# Fitting an antibody Fv to a phage tail assembly protein

How do you grip a surface made of hydrophobic helix faces, exposed backbone carbonyls and a scattering of charges? Nonpolar side chains need close-fitting cover, while any polar group buried along with them needs a partner to replace its water. That is the problem at this site on a phage tail assembly protein from Zooshikellaceae.

Target sequence: MTTLNTVELKEPITRGKKTLDKISLREPRAGELRGLELMSIVRMDVNSLRILLPRISELNANEVDQLHPADLTKLASEITVFLAG

Starting Fv: VH: QVQLVQSGAEVKKPGASVKVSCRASGYNIADFANSWVRQAPGQGLEWMGWIKRSFGLIDYSQKLQGRVTMTTDTSTNTVYMELRTLQSDDTAVYYCARLVFPRPGMTPEQAMNVWGQGTTVTVSS VL: DVVMTQSPLSLPVTLGQPASISCRSSQSLALGGGDSLLNWFQQGPGQSPRRLIYKGSNRASGVPDRFSGSGSGTDFTLKISRVEAEDVGVYYCMQLLGGRRTFGGGTKVEIK

Predicted starting complex, target first:
């Protein structure tokens, strides 16, 4: 079991009839990081996060587009913690 | 055991540069971010930046951006911090640190935070 | 950048009594599940700092259980249930929102 860090969303997003109010992140592996500049993730580049988050969470790219900026920042911060080692 | 040992004290004149070394033992510097923190006399801790070369990650505090450079030498397992264009208010103790968030699967040694002993840099005219 | 404000700046305490240190951030650091993007550090006189608390409330290995962290959102508290002589020093919070870190200004704990 890799313990996933769960991030509670300030503003939940809509998925069909349901809402997502919590996002579970797993630690990215080399395959999920492919094609990404990792400093872009640390600097919270939205395009890079839009690519990475669907690879390591239950979000799809359209759902990443719906995130409140504060929630995106929290998710990026957790990823930065993973990358720091 | 995990250890960080820093270079000795330095006295510099305004306008000069200083390069402080931080040699790690008990782990490979490529595997963890190394951070630099300074403390002016009688003042609080000031985060300067961090580096993790295996991922090409380097970030500096906004205040020091443009004056600070952090590098590594994997052959000696050493991290360096260079601060340029020194002024008197750069007088401080400079610490290197390995600041780790514990995660499942880490050994106790991998999860611990480790600080160097500090390097006093004095900038005097 | 996230601004971190600590209070009080100085906290004289009688040995064996509790101490409470406050840290406030300019932005929410909450992660959910009781975790936060916040660490607490302790620096004894003449010593390098050490981490006491990570993710808001998690005690680091080797830290006595008299230390506890709490709070969420923007307001955080470090408590020492019974101050001992070795607890003298300056305590700092540090935020981890994004890639850049910011320490609070510090709280000096001293025995009166």
């Amino acid at each position: 079991m890799t313990t996933l860090n769960t991030v509670e969303l300030k503003e939940p997003i809509t998925r069909g009839k349901k809402t997502l109010d919590k996002i579970s992140l797993r630690e990215p592996r080399a395959g999920e990081l492919r094609g990404l500049e990792l400093m872009s993730i640390v600097r919270m580049d939205v395009n890079s996060l839009r690519i990475l988050l669907p690879r390591i969470s239950e979000l799809n790219a359209n759902e990443v587009d719906q995130l409140h900026p504060a929630d995106l920042t929290k998710l990026a911060s957790e990823i930065t913690v993973f990358l720091a080692g | 055991q995990v250890q960080l040992v820093q270079s000795g004290a330095e006295v510099k004149k305004p306008g000069a540069s200083v390069k402080v070394s931080c040699r790690a033992s008990g782990y490979n510097i490529a595997d963890f971010a190394n951070s630099w923190v300074r403390q002016a006399p009688g003042q609080g801790l000031e985060w300067m930046g961090w580096i993790k070369r295996s991922f090409g990650l380097i970030d500096y505090s906004q205040k020091l951006q443009g004056r600070v450079t952090m590098t590594t030498d994997t052959s000696t397992n050493t991290v360096y911090m260079e601060l340029r264009t020194l002024q008197s208010d750069d007088t401080a103790v400079y610490y290197c640190a390995r600041l780790v968030f514990p995660r499942p699967g880490m050994t106790p040694e991998q999860a611990m935070n480790v600080w160097g002993q500090g390097t006093t840099v004095t900038v005097s005219s | 950048d996230v601004v971190m404000t600590q209070s009080p700046l100085s906290l004289p305490v009688t040995l064996g009594q509790p101490a409470s240190i406050s840290c406030r951030s300019s932005q929410s650091l909450a992660l959910g599940g009781g975790d936060s993007l916040l660490n607490w550090f302790q620096q004894g006189p003449g010593q390098s700092p050490r981490r006491l608390i990570y993710k808001g409330s998690n005690r680091a290995s080797g830290v006595p259980d008299r230390f506890s962290g709490s709070g969420s959102g923007t307001d955080f508290t470090l408590k020492i249930s019974r101050v001992e002589a070795e607890d003298v020093g300056v305590y700092y919070c540090m935020q981890l929102l994004g890639g850049r870190r910011t320490f609070g200004g510090g709280t000096k704990v001293e025995i009166k």

Each reported effect rests on a model's assessment of a predicted interface, so structures and outcomes alike are computed rather than measured. HC and LC mark the binder's heavy and light chains, numbered sequentially along each chain. Residues without a chain label belong to the target.

## HC A33→N / HC K52→I / HC D59→Y

In the starting design, HC A33 lies against A84 and shares a backbone hydrogen bond with it. HC K52 hydrogen-bonds to the L83 backbone, and HC D59 touches M39 and forms a salt bridge with R43.

Once these substitutions are in the sequence, predicted affinity is far lower. The model cannot place the binder reliably. Losing both the lysine's donor group and the aspartate's charge is a plausible cause, but the variant does not separate them.

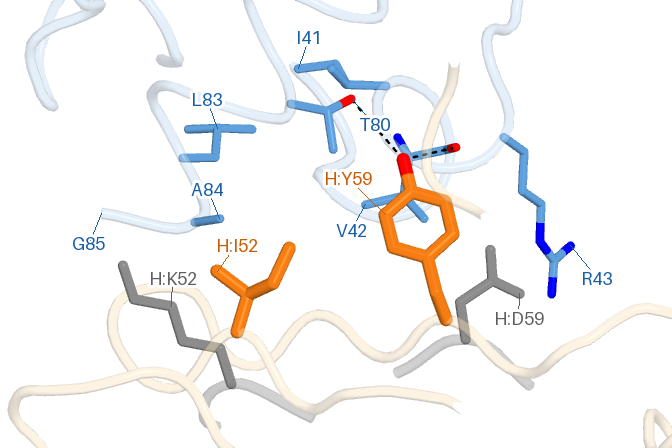
HC D59→Y and HC K52→I near R43, L83 and A84, with old side chains gray, new ones orange and target residues blue. Each close-up shows one of several predicted models, with close polar atoms joined by dashes; a bond that most other predictions lack is treated as absent in the text.

## HC L57→D / LC G32→Y / LC L96→K

HC L57 nestles among L38, M39, V42 and L83. LC G32 only grazes T6 and E8, and LC L96 grazes S77.

This variant likely binds far more loosely than the running best, still the starting design. No dependable pose emerges. A carboxylate in that hydrophobic cluster should be costly to desolvate, though the LC substitutions may contribute too.

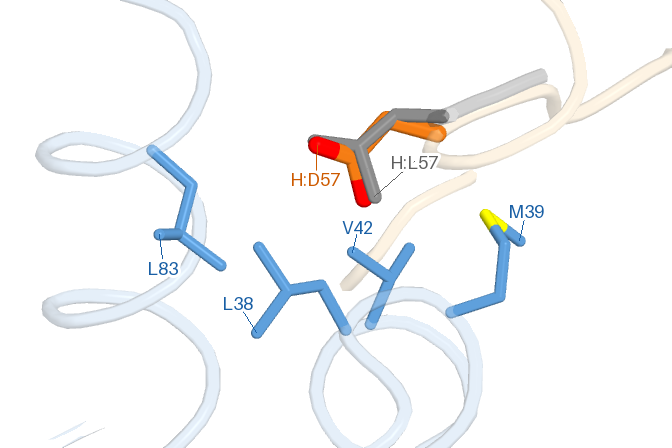
HC L57→D, laid onto the earlier design's pose, with L38, M39, V42 and L83.

## HC M106→Q / HC N113→D / LC L96→F

All three positions are peripheral: HC M106 brushes G85, HC N113 has no lasting target contact, and LC L96 just reaches S77.

With these substitutions, predicted affinity stays about where it was. LC F96 now meets V81, while neither new HC residue engages the target steadily. HC P104 loses T3, so gains and losses may cancel. The variant is not kept.

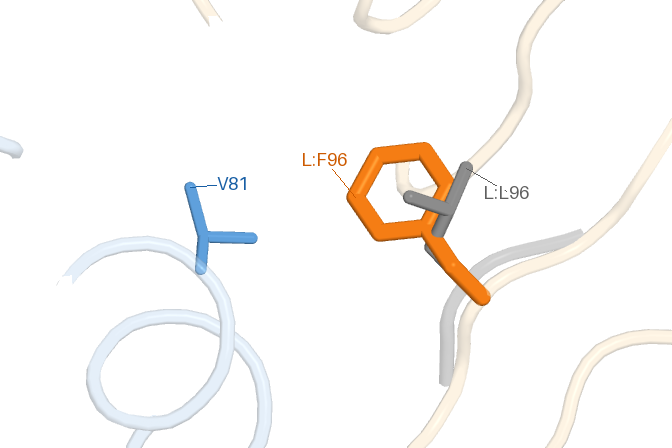
LC L96→F beside V81.

## HC K52→H / HC R103→N / LC L31→I

HC K52 donates to the L83 backbone. HC R103, in CDR-H3, pairs with E27 and contacts F82 and G85. LC L31 rests on E78 and makes a backbone hydrogen bond with E8.

From what the model says, this set likely has little effect on binding. HC H52 only skims L83, HC N103 hydrogen-bonds to E27, and LC I31 keeps the leucine's contacts. LC R101 picks up the G85 backbone, perhaps offsetting the losses. The starting design remains the running best.

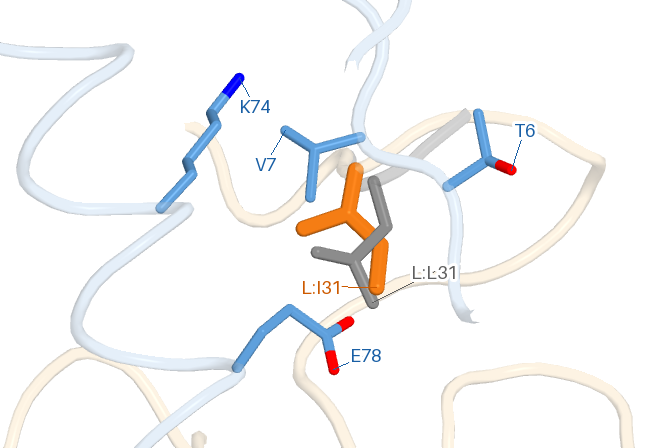
LC L31→I among T6, V7, K74 and E78.

## HC A33→S / LC G98→W

HC A33 sits against A84, and the backbone of LC G98, in CDR-L3, hydrogen-bonds to S77.

Once both are in, modelled affinity is higher, and this becomes the running best. The pose shifts: LC W98 lies against M44, HC S33 only lightly contacts A84 and G85, and LC L31 gains S77 and V81. HC W50 lets go of V42 and T80. The benefit may come from the new seating as a whole.

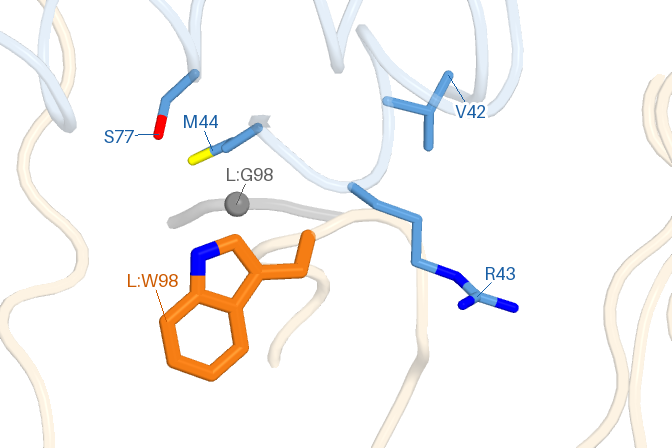
LC G98→W with V42, R43, M44 and S77.

## HC K52→R / LC L96→F / LC W98→G

In the shifted pose, HC K52 is only loosely near F82, L83 and G85. LC L96 grazes T80, and LC W98 covers M44.

The prediction is a tighter binder than the running best, so all three carry forward. HC R52 hydrogen-bonds to the backbones of F82 and L83, as suits a guanidinium facing carbonyls at a helix end. LC F96 spreads over V81, A84 and G85. Either could explain the gain, and the tryptophan is evidently dispensable here.

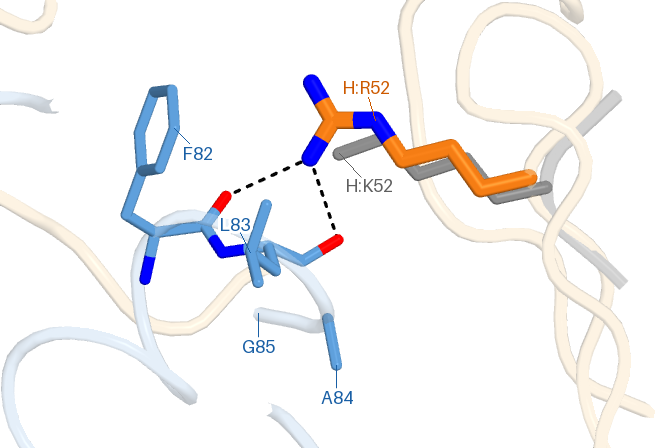
HC K52→R beside F82, L83, A84 and G85.

## LC L37→G

LC L37, in CDR-L1, makes only glancing contact with S77 and V81.

With this substitution, predicted affinity falls, and the leucine stays. The glycine has no steady target contact. New hydrogen bonds appear to N5 and T80, but HC F101 loses G85 and HC R103 loses V81. The leucine probably supports the neighboring loops more than its light contacts suggest.

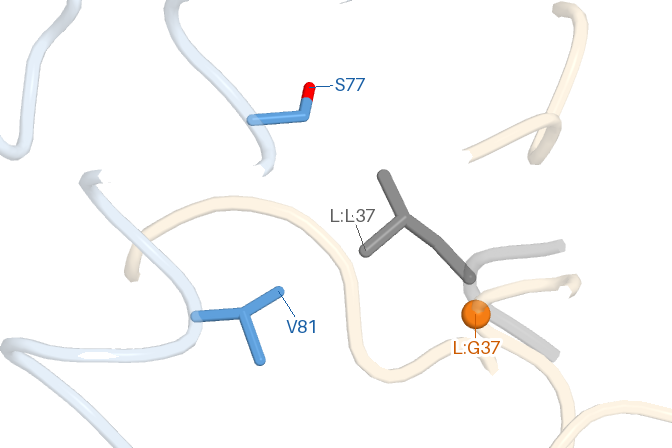
LC L37→G near S77 and V81.

## HC L99→E / LC L31→M / LC G33→D

HC L99 brushes G85. LC L31 covers S77, E78 and V81, and LC G33 shares a backbone hydrogen bond with T6.

According to the model, this combination likely diminishes binding sharply, and it is dropped. No trustworthy pose is available to inspect. Possibly the new carboxylates are unwelcome near the carbonyl-rich C-terminal end and the acidic E8 and E78.

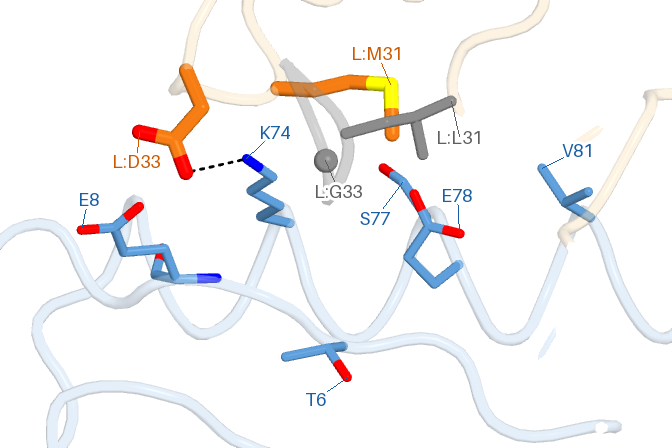
LC L31→M and LC G33→D with T6, E8, S77, E78 and V81.

## HC R52→K / HC F101→G / HC R103→G

HC R52 binds the F82 and L83 backbones. HC F101 lies over V81 and G85, and HC R103 over V81 and F82.

Once these are in, expected affinity is far lower, so the running best stands. Again the model settles on no clear pose. Lysine has already worked at HC 52, which points toward the glycines: they strip away CDR-H3 surface and probably loosen the loop.

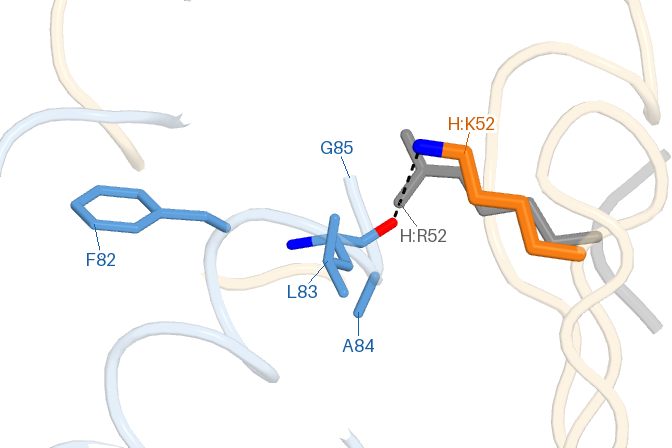
HC R52→K with F82, L83, A84 and G85.

## LC R101→Y

LC R101, in CDR-L3, hydrogen-bonds to the A84 backbone.

This variant is likely tighter than the running best and replaces it. The tyrosine itself makes no persistent target contact. Instead, HC W50 gains M39, and LC G98 and LC R100 engage R43, while a few contacts with V81, L83 and G85 fade. The substitution alone earns the credit, but its effect seems indirect, perhaps through how the loops settle.

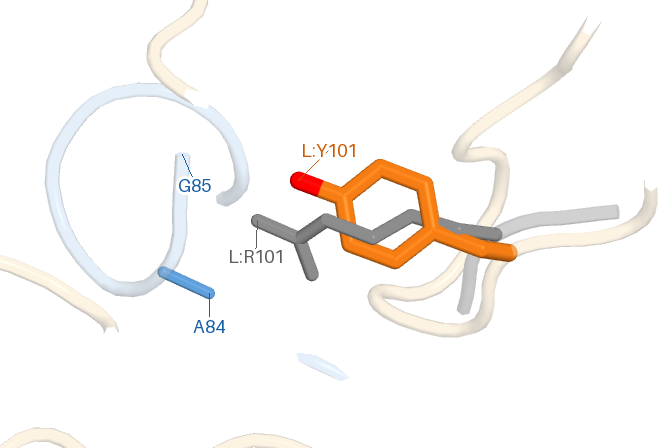
LC R101→Y near A84 and G85.

## HC S33→T / LC L31→V

HC S33 now hydrogen-bonds to the A84 backbone, and LC L31 lies against S77 and E78.

With two β-branched replacements, computed affinity falls, and neither is kept. HC T33 retains the hydrogen bond and adds contact with A84. LC V31 keeps S77 but loses E78, and LC G33 loses a backbone bond to E8. Valine may be too short here, given that isoleucine preserved the E78 contact earlier.

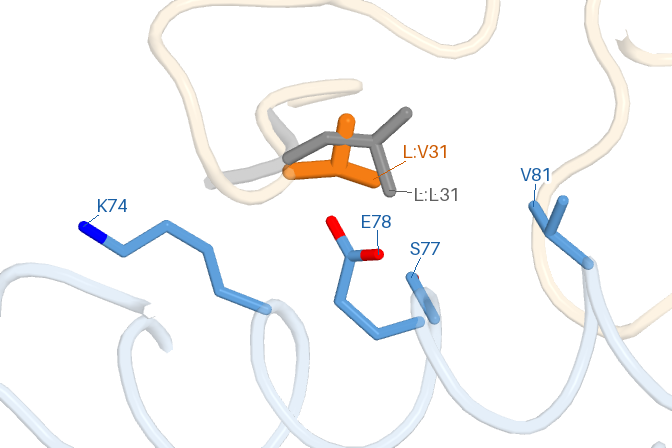
LC L31→V with K74, S77, E78 and V81.

## HC S33→A / LC A30→L / LC L37→K

HC S33 bonds to the A84 backbone, LC A30 rests against K74, and LC L37 against S77.

The model suggests that this set greatly diminishes binding, so it is discarded. HC A33 touches A84 without the hydrogen bond, and LC L30 hardly reaches K74. LC K37 hydrogen-bonds to S77 and contacts V81, but LC L31 loses S77 and LC G32 loses E78. A partly buried charge and a disturbed CDR-L1 could outweigh the new bonds.

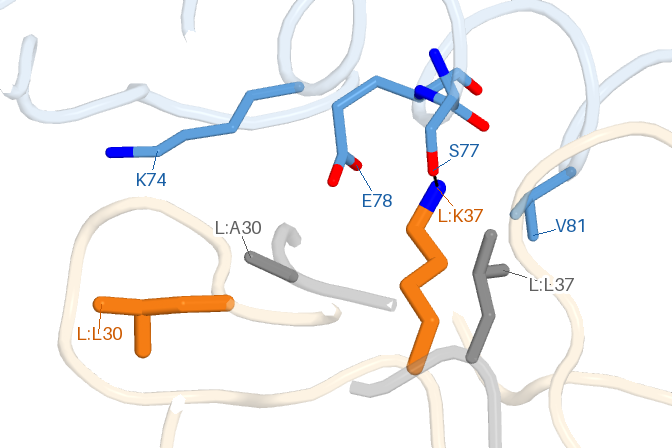
LC L37→K and LC A30→L with K74, S77, E78 and V81.

## HC R52→K / HC F55→Y / LC G32→S

HC R52 bonds to the F82 and L83 backbones, and HC F55 leans on the same residues. The LC G32 backbone hydrogen-bonds to E78.

Once these are in, predicted affinity is essentially unchanged, as is the running best. HC K52 and HC Y55 both keep L83 and give up F82. LC S32 adds hydrogen bonds to N5 and E78 and touches V7, which may balance those losses.

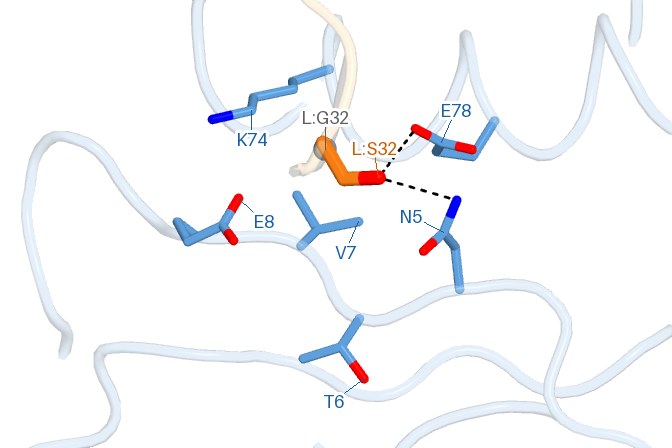
LC G32→S with N5, V7 and E78.

## HC R52→V / HC R103→W

HC R52 donates to the F82 and L83 backbones. HC R103 forms a salt bridge with E27 and lies along V81 and F82.

The result is likely far looser than the running best and is set aside. HC V52 touches A84 but cannot donate to carbonyls, and HC W103 contacts the same residues as the arginine without the ion pair. Both swaps trade polar pairing for nonpolar contact, and either could be responsible.

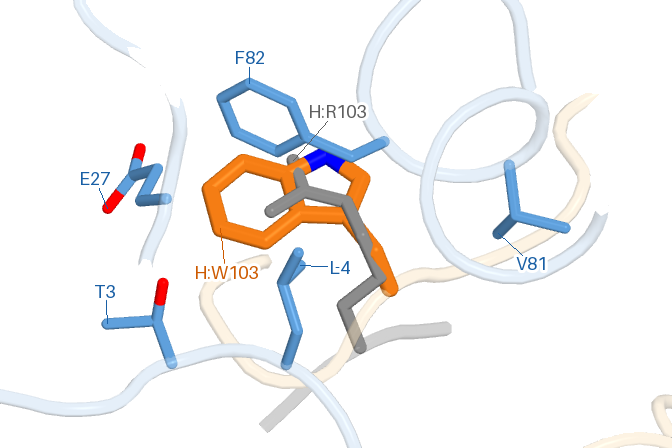
HC R103→W with E27, V81 and F82.

## HC R52→K / HC F101→W / LC G32→A

HC R52 holds the F82 and L83 backbones, HC F101 sits on V81, and LC G32 bonds to E78 through its backbone.

With these substitutions, modelled affinity rises, giving a new running best. HC K52 keeps the L83 bond and HC W101 lies against G85. LC A32 retains the E78 bond while its methyl meets N5 and V7. Some contacts with E8 and R43 disappear. Better filling by the tryptophan or alanine is a reasonable guess, though neither is tested alone.

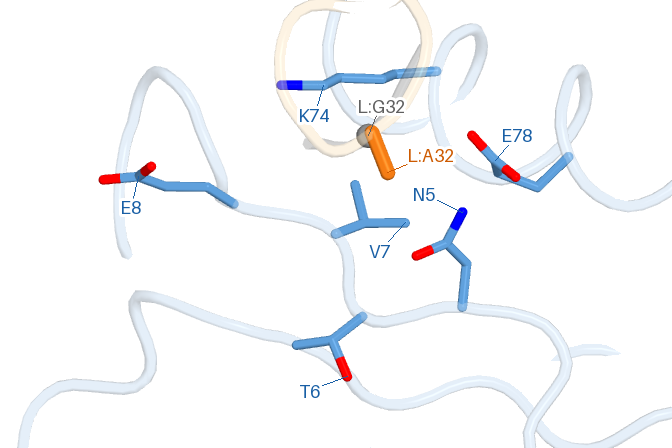
LC G32→A with N5, V7 and E78.

## The resulting design

That last variant is the best overall, with a confidently modelled interface and far stronger predicted binding than the start. It carries HC A33→S / HC F101→W / LC G32→A / LC L96→F / LC R101→Y.

Final Fv: VH: QVQLVQSGAEVKKPGASVKVSCRASGYNIADFSNSWVRQAPGQGLEWMGWIKRSFGLIDYSQKLQGRVTMTTDTSTNTVYMELRTLQSDDTAVYYCARLVWPRPGMTPEQAMNVWGQGTTVTVSS VL: DVVMTQSPLSLPVTLGQPASISCRSSQSLALAGGDSLLNWFQQGPGQSPRRLIYKGSNRASGVPDRFSGSGSGTDFTLKISRVEAEDVGVYYCMQFLGGRYTFGGGTKVEIK

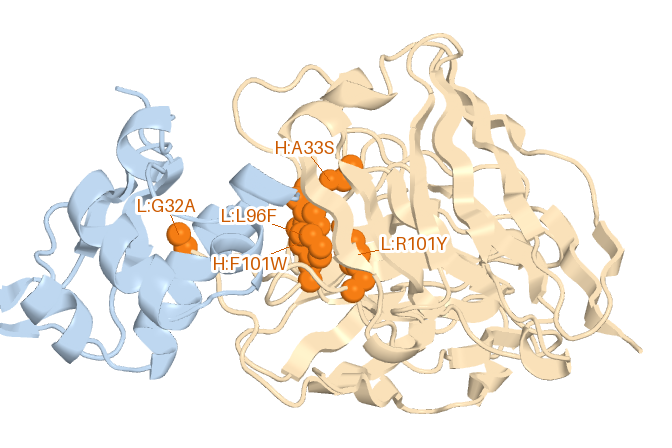
The final complex, target pale blue and binder pale orange, with side chains that differ from the start as orange spheres.

## What this target wants

The predictions favor hydrophobic cover for L38, M39, L83 and A84, supplied by HC W50, HC F55 and HC L57, with HC D59 alongside to pair with R43. They favor a hydrogen-bond donor at HC 52, preferably lysine or arginine, facing the L83 carbonyl. The better designs also place aromatics at HC 101 and LC 96, over the end of the C-terminal helix, and have tyrosine rather than arginine at LC 101.

In CDR-L1, the predictions favor leucines at LC 31 and LC 37 against S77, and small residues at LC 30 and LC 32, near K74 and the N5–V7 strand.

Avoid removing the LC 37 side chain. Be wary also of new charges in nonpolar contacts, aliphatic residues at HC 52 and glycines at HC 101 and HC 103, although these were only tried in combinations. Extra hydrogen bonds alone do not reliably improve predicted binding here.